The target is the Cyanophage baseplate Pam3 plug gp18 domain-containing protein.

Target sequence: MATTFYEVPLSGAPQTFSASINGTTYNLRFTYQNVDQGGWVLDIADASGNAIVQGIPLVTGADLLAQYGYLGLGAGLFVTTDGDPDAVPTFDNLGTTSHLYVAITT

Starting nanobody, numbered sequentially rather than by an antibody scheme: QVQLVESGGGLVQPGGRLRLSCAASGFTGTFPLNQWYRQSPGTERELVAAILSGGSHTDYGDSVKGRFTISRDNAKTTVYLEMNSLKPEDTATYYCSAHRGLVDYWGRGTQVTVSS

Backbone model:
């Protein structure tokens, strides 16, 4: 089995949009928590707007959905930052030098 | 304006090695070239290897794991596939590819033939 990565283009501002993940449409909301130990946060809702999971921090080095396998999304989420694989996205670099990927294993 | 150019294919004997390159141009921002695929006649296209733009996460198809290595050089906007211990079953056209948003980008492919 091998994993395909699909980049989800992001803008540099808080945003909400619909995306198809593994054939199912979800609403993704990205907000920035400007507090101690804050950062970019992802909330996922179904196409009708019902919350599925909230408060996922955008971090590097691990599948963001690793603890959410029971939800059956059938995909992983990964964040990378150019030049430093351990660096989490900053307010200023989301969508430019930090990137979000959907991972589909087949 | 987007262009993906593969190179490095050829004829090689079993047990041999090749290094494929895929150079990207025309992308804005960080280039999104992250995957190698291959296709032999009579088969479906299969994913060979994948790497994220930061270079920290890689994955491989089961048939090539341990023999192939994917890497990328963001400064040169190039993705590499180092192929070792080649087998006749690795004979295929190899394509570099990227998926960004709703757009799939493909190179023209480079032929790799493994035959005694």
């Amino acid at each position: 089995m091998a994993t395909t990565f699909y980049e989800v283009p992001l803008s540099g501002a808080p945003q909400t949009f619909s995306a198809s993940i593994n054939g199912t449409t979800y609403n993704l909301r990205f907000t920035y928590q400007n507090v101690d130990q804050g950062g970019w946060v992802l909330d996922i809702a179904d196409a009708s707007g019902n919350a599925i999971v909230q408060g996922i921090p955008l971090v590097t080095g691990a599948d963001l959905l690793a603890q959410y396998g029971y939800l059956g999304l059938g995909a992983g989420l990964f964040v990378t930052t150019d030049g430093d694989p351990d660096a989490v996205p900053t307010f200023d670099n989301l969508g430019t030098t930090s990137h979000l990927y959907v991972a589909i294993t087949t | 304006q987007v262009q993906l150019v593969e190179s490095g294919g050829g004829l090689v004997q079993p047990g041999g090695r090749l290094r494929l390159s895929c150079a990207a141009s025309g992308f804005t921002g960080t280039f999104p070239l992250n995957q190698w695929y291959r296709q032999s006649p009579g088969t479906e296209r299969e994913l060979v290897a994948a790497i994220l733009s930061g270079g920290s996460h890689t994955d491989y198809g089961d048939s090539v794991k341990g023999r192939f290595t994917i890497s990328r050089d963001n400064a040169k906007t190039t993705v590499y596939l180092e192929m070792n211990s080649l087998k006749p079953e690795d004979t295929a056209t190899y394509y570099c590819s990227a998926h960004r948003g709703l757009v799939d980008y493909w190179g023209r492919g480079t032929q790799v033939t493994v035959s005694s």

All structures and outcomes here are computed predictions, and none has been confirmed by experiment.

## Variant 1: R100S

R100S, in the binder's CDR3, is predicted to impair binding. The arginine lies against target E7 and forms a salt bridge with it, whereas the serine variant cannot be placed confidently. A short, neutral side chain probably gives up that attraction without offering a replacement.

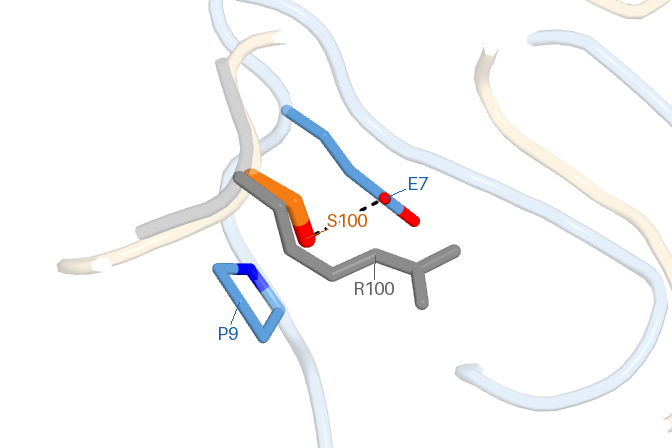
R100S near target E7 and P9, with the old side chain in gray, the new one in orange and target residues in blue. Each close-up shows one of several predicted models, with close polar atoms joined by dashes; only those that persist from model to model count as bonds in the text.

## Variant 2: S53E/D59A

The CDR2 pair S53E/D59A makes a much poorer predicted binder. Binder S53 hydrogen-bonds to target T80 and Y101, and D59 to the side chain and backbone of target T3. The variant has no reliable pose. Glutamate may crowd the serine's site, and alanine's side chain cannot hydrogen-bond, so either swap could be responsible.

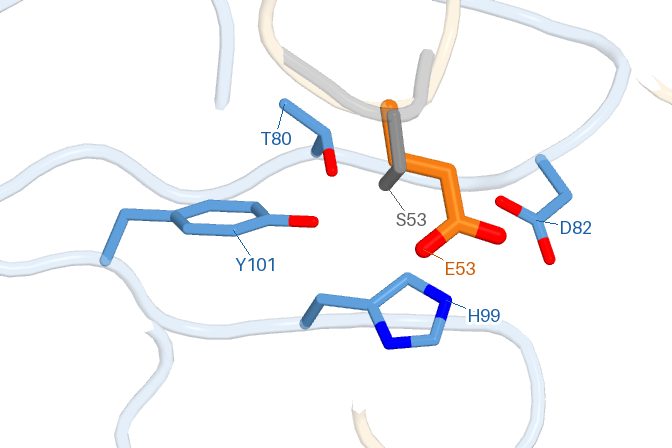
S53E laid onto the earlier pose, beside target T80, D82, H99 and Y101.

## Variant 3: S56A/H57R/L102H

Together, S56A/H57R/L102H are predicted to improve binding. In CDR2, A56 keeps the serine's contact with target P85, and R57 rests on target F5 and F78 as the histidine did. CDR3 position 102 has no consistent contact before or after, while binder R100 loses its packing against target E7 but keeps the salt bridge.

Arginine can lie well across aromatic rings, but these contacts do not explain the gain. All three swaps are carried forward.

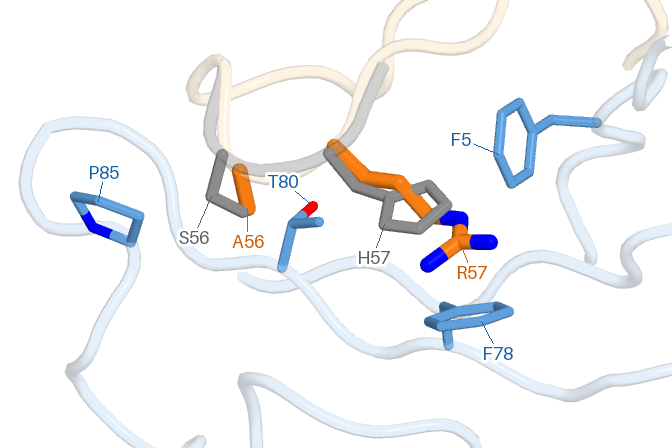
H57R and S56A with target F5, F78, T80 and P85.

## Variant 4: R100H/G101D

With R100H/G101D in CDR3, the design is a better predicted binder. Position 100 trades its salt bridge with target E7 for a hydrogen bond to target D82. The glycine's backbone hydrogen bond to E7 disappears, and D101 sits against target H99, with its negative charge close to that of E7.

The pose also shifts. Binder P32 now meets target T80 and Y101, and S53 nestles against T80. Binder T30 loses its hydrogen bond to target D82 and its packing against target H99, and Q35 loses its hydrogen bond to the target's F5 backbone. The new arrangement may outweigh both these losses and the like charges. This becomes the best design so far.

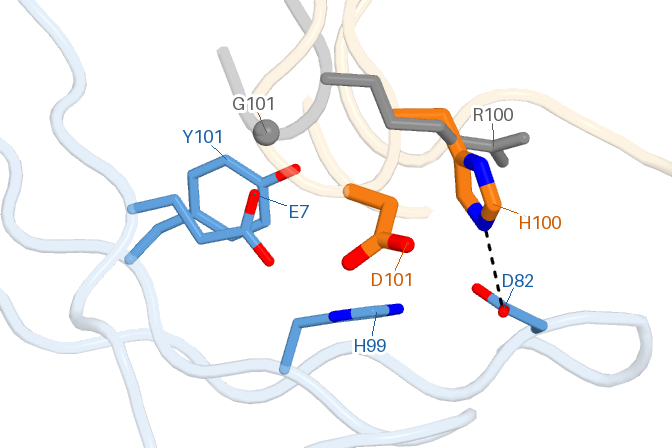
R100H and G101D near target E7, D82, H99 and Y101, with the old binder laid onto the new pose.

## Variant 5: H100Y

H100Y is predicted to impair binding severely. Binder H100 hydrogen-bonds to target D82, but with tyrosine no confident complex emerges. Tyrosine can also donate a hydrogen bond, so its greater length and different geometry are the likely problem.

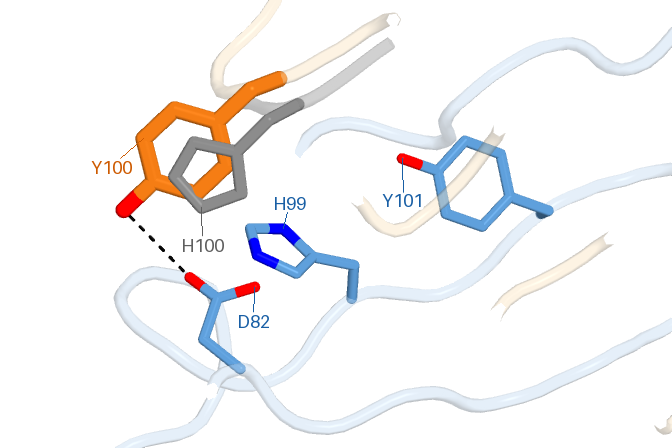
H100Y beside target D82, H99 and Y101.

## Variant 6: A56S/D101N

A far poorer predicted binder results from A56S/D101N. In the current pose, binder A56 touches target G61, while the serine finds no lasting partner. N101 only grazes target E7, G95, T96 and H99, whereas the aspartate sits firmly against that histidine. Removing the like charge near E7 looks sensible, but any benefit may be outweighed by weaker packing at either position.

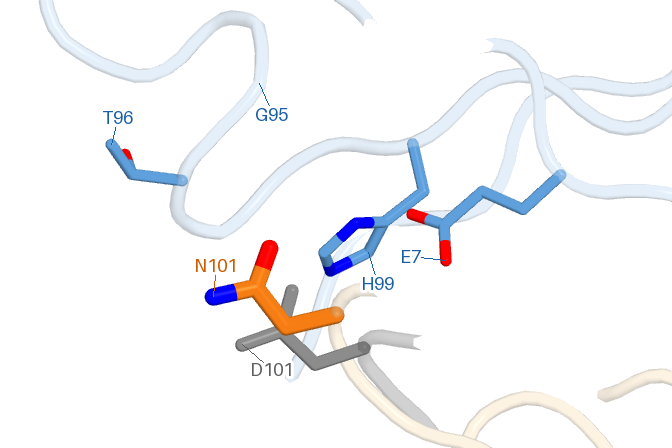
D101N among target E7, G95, T96 and H99.

## Variant 7: P32V/A56L/D101S

P32V/A56L/D101S, spanning all three CDRs, is predicted to impair binding greatly. The original side chains contact the target at T80 and Y101 (P32), G61 (A56) and H99 (D101), and the variant's placement is uncertain. Lost proline rigidity, added bulk at 56 and a shorter side chain at 101 are all plausible causes.

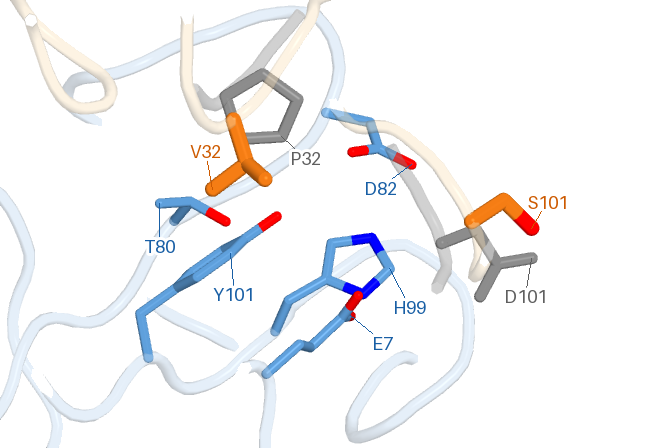
P32V and D101S laid onto the earlier pose, with target E7, T80, D82, H99 and Y101.

## Variant 8: T30L/L33V/R57Y

The combination T30L/L33V/R57Y is a much poorer predicted binder. In CDR1, T30 only brushes target G83, but L33 lies against target F5 and Y101. Binder R57 covers target F5 and F78. No dependable pose remains to inspect, though a shorter valine and a stiffer tyrosine could both fit this aromatic patch less well.

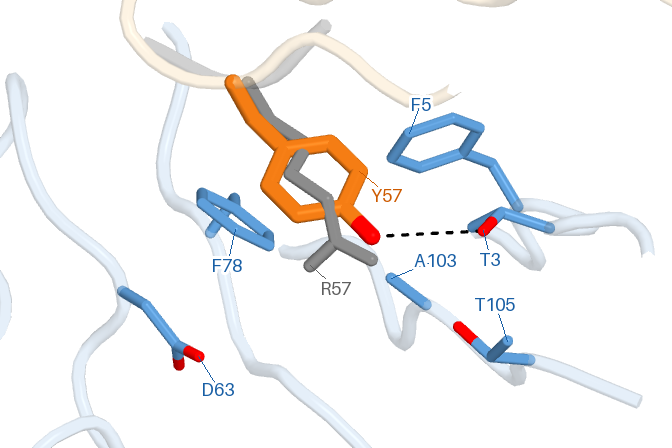
R57Y with target T3, F5, D63, F78, A103 and T105.

## Variant 9: P32I/R57K/D101E

P32I/R57K/D101E is predicted to impair binding sharply. Each swap keeps its residue's charge or nonpolar character, yet the variant does not dock convincingly. Shape may matter: isoleucine lacks the proline ring that meets target T80 and Y101, lysine lacks arginine's flat end for target F5 and F78, and glutamate is longer than the aspartate beside target H99.

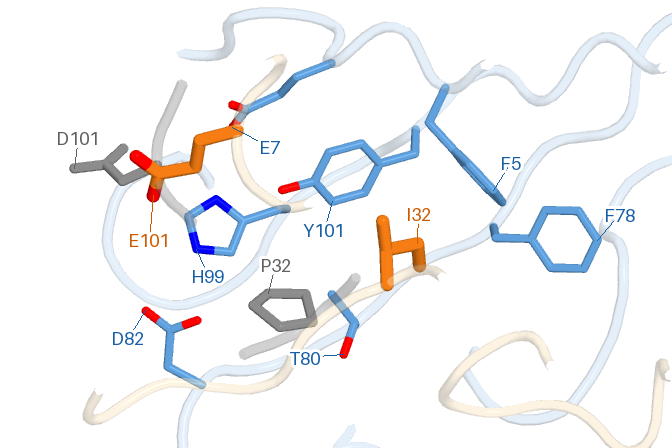
P32I and D101E with target F5, E7, F78, T80, D82, H99 and Y101.

## Variant 10: S53F

On its own, S53F gives a far poorer predicted binder. The binder's serine fits against target T80, whereas the phenylalanine contacts target P85 instead. Taken with the earlier variant containing S53E, this suggests that there is little room beside T80.

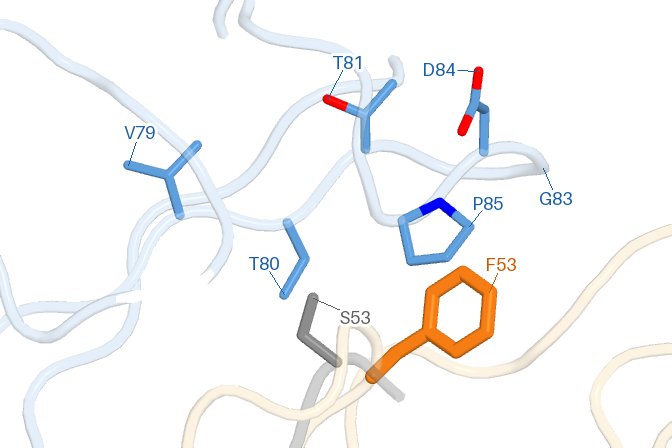
S53F beside target V79, T80, T81, G83, D84 and P85.

## Variant 11: D101Y

The single swap D101Y is predicted to impair binding heavily. The binder's aspartate rests against target H99, and the tyrosine variant has no trustworthy pose. Although the like charge near target E7 is gone, a large ring apparently cannot stand in for the compact carboxylate.

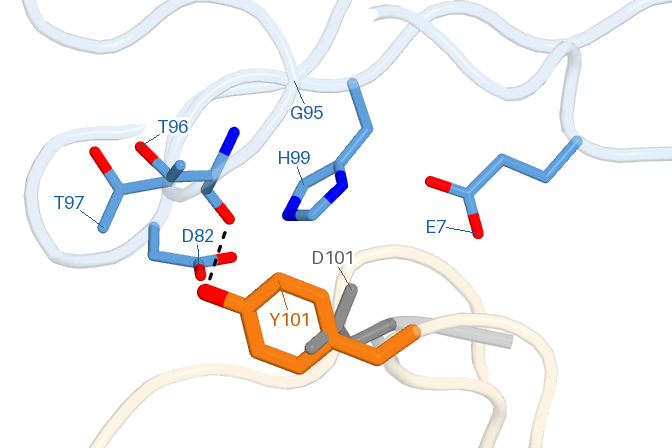
D101Y with target E7, D82, G95, T96, T97 and H99.

## Variant 12: L33Y/L52A

L33Y/L52A leaves a much poorer predicted binder. Both binder leucines contact target F5 and Y101, and L52, in CDR2, also reaches F78 and T80. With one enlarged and the other trimmed, the complex cannot be modelled confidently. Tyrosine may crowd the shared patch, while alanine would leave much of it uncovered.

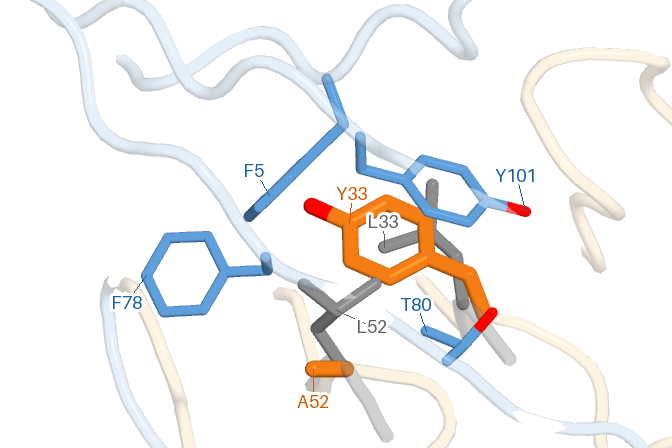
L52A and L33Y laid onto the earlier pose, against target F5, F78, T80 and Y101.

## Variant 13: L33A/L52F/D59R

L33A/L52F/D59R is also predicted to impair binding greatly. It reverses the size changes at the binder's two leucines and replaces the aspartate that touches and hydrogen-bonds to target T3. Again there is no reliable pose. The aromatic patch may need leucine's shape at both positions, but the long, positive arginine at 59 could equally explain the loss.

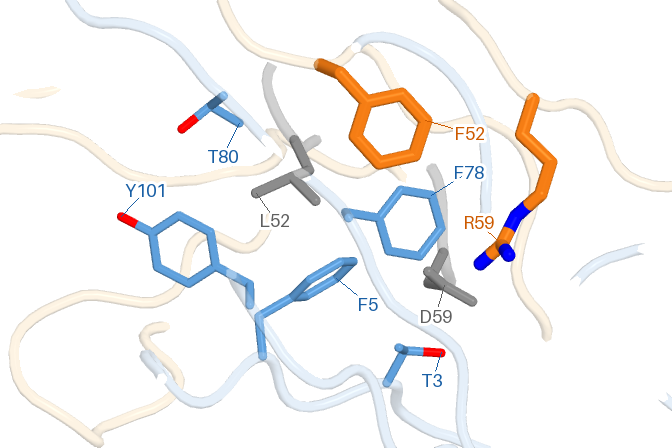
L52F and D59R with target T3, F5, F78, T80 and Y101.

## Variant 14: T58I

T58I, in CDR2, is predicted to improve binding. Neither threonine nor isoleucine touches the target consistently, but the binder's framework residue L47 regains a contact with target T3. The effect is probably indirect, perhaps a small adjustment of the segment carrying binder R57 and D59. The swap joins the best design so far.

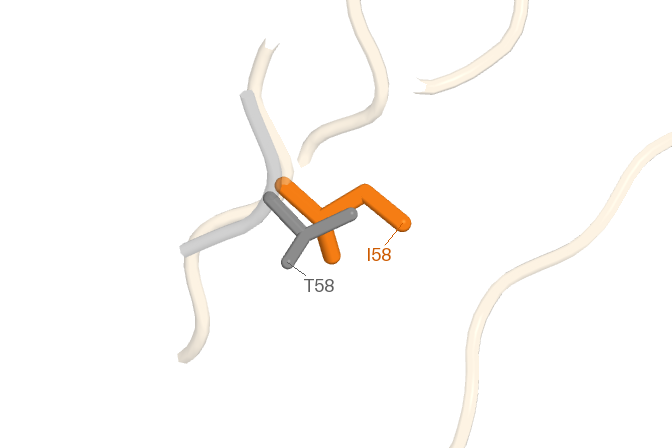
T58I, with no target residue close enough to be drawn.

## Variant 15: G54V/H100Y/H102K

G54V/H100Y/H102K yields a far poorer predicted binder. Binder G54, in CDR2, only skims target P85, and H100 hydrogen-bonds to target D82. Binder H102 by now lies along target E7 and P9, with a backbone hydrogen bond to E7. The variant's position on the target is unresolved. H100Y was already damaging alone, so little can be concluded about the other two swaps.

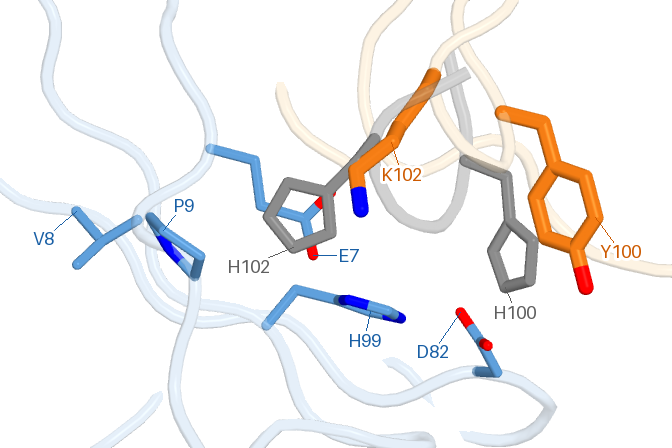
H102K and H100Y with target E7, V8, P9, D82 and H99.

## Variant 16: H99E/D101E

The CDR3 pair H99E/D101E is predicted to impair binding severely. The binder's H99 hydrogen-bonds to target E7 and lies against both E7 and target Y101, while binder D101 leans on the target's H99. No confident pose survives. Glutamate at 99 would bring another negative charge toward E7, a likely source of repulsion, though lengthening 101 may also contribute.

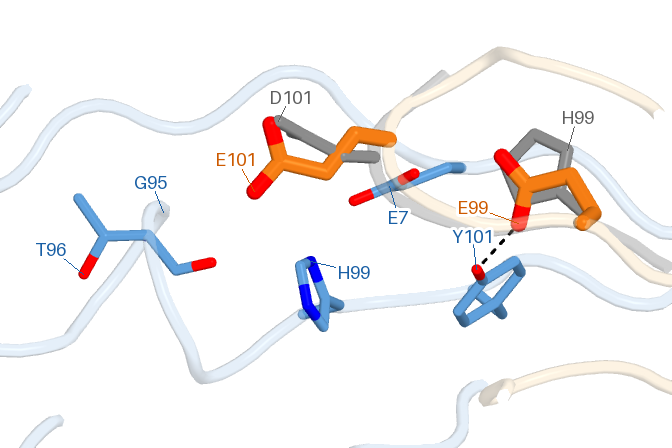
H99E and D101E with target E7, G95, T96, H99 and Y101.

## The best design overall

Variant 14 is the best design, carrying S56A/H57R/T58I/R100H/G101D/L102H. It is a far better predicted binder than the starting nanobody, although confidence in its modelled interface is only moderate.

Final sequence: QVQLVESGGGLVQPGGRLRLSCAASGFTGTFPLNQWYRQSPGTERELVAAILSGGARIDYGDSVKGRFTISRDNAKTTVYLEMNSLKPEDTATYYCSAHHDHVDYWGRGTQVTVSS

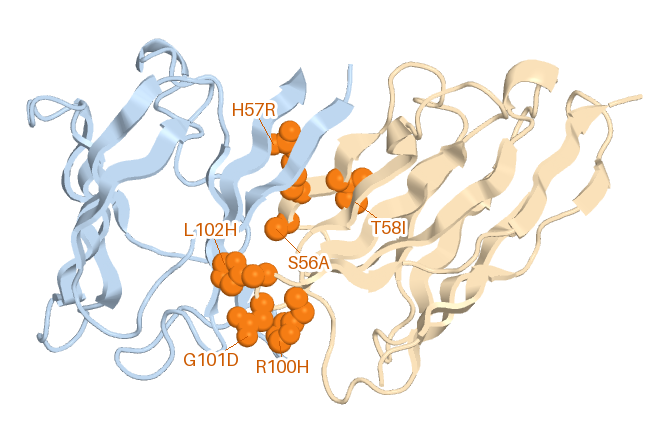
The whole final complex, with the target in pale blue, the binder in pale orange and side chains that differ from the start as orange spheres.

## What this target wants from a binder

The predictions favor close coverage of the strand surface formed by target F5, F78, T80 and Y101. The binder supplies leucines at 33 and 52, proline at 32, small residues at 50 and 53, and arginine at 57, with A56 meeting target G61 nearby. Most of these positions changed only in combination, so their individual preferences are tentative.

At the target's N-terminus, the modelled interface uses hydrogen bonds from binder D59 to T3 and from binder D62 to the M1 backbone, supported by binder L47 against A2 and T3. Isoleucine is favored over threonine at binder position 58, despite making no consistent contact.

In CDR3, the predictions favor histidines at 99 and 102 along target E7, histidine at 100 for target D82, and aspartate at 101 against target H99. Every variant replacing that aspartate fares much worse, despite its like charge near E7.

The clearest things to avoid are phenylalanine at binder position 53 and tyrosine at 100 or 101, each predicted to impair binding greatly on its own. Resizing the central leucines or adding more negative charge beside target E7 also looks unfavorable.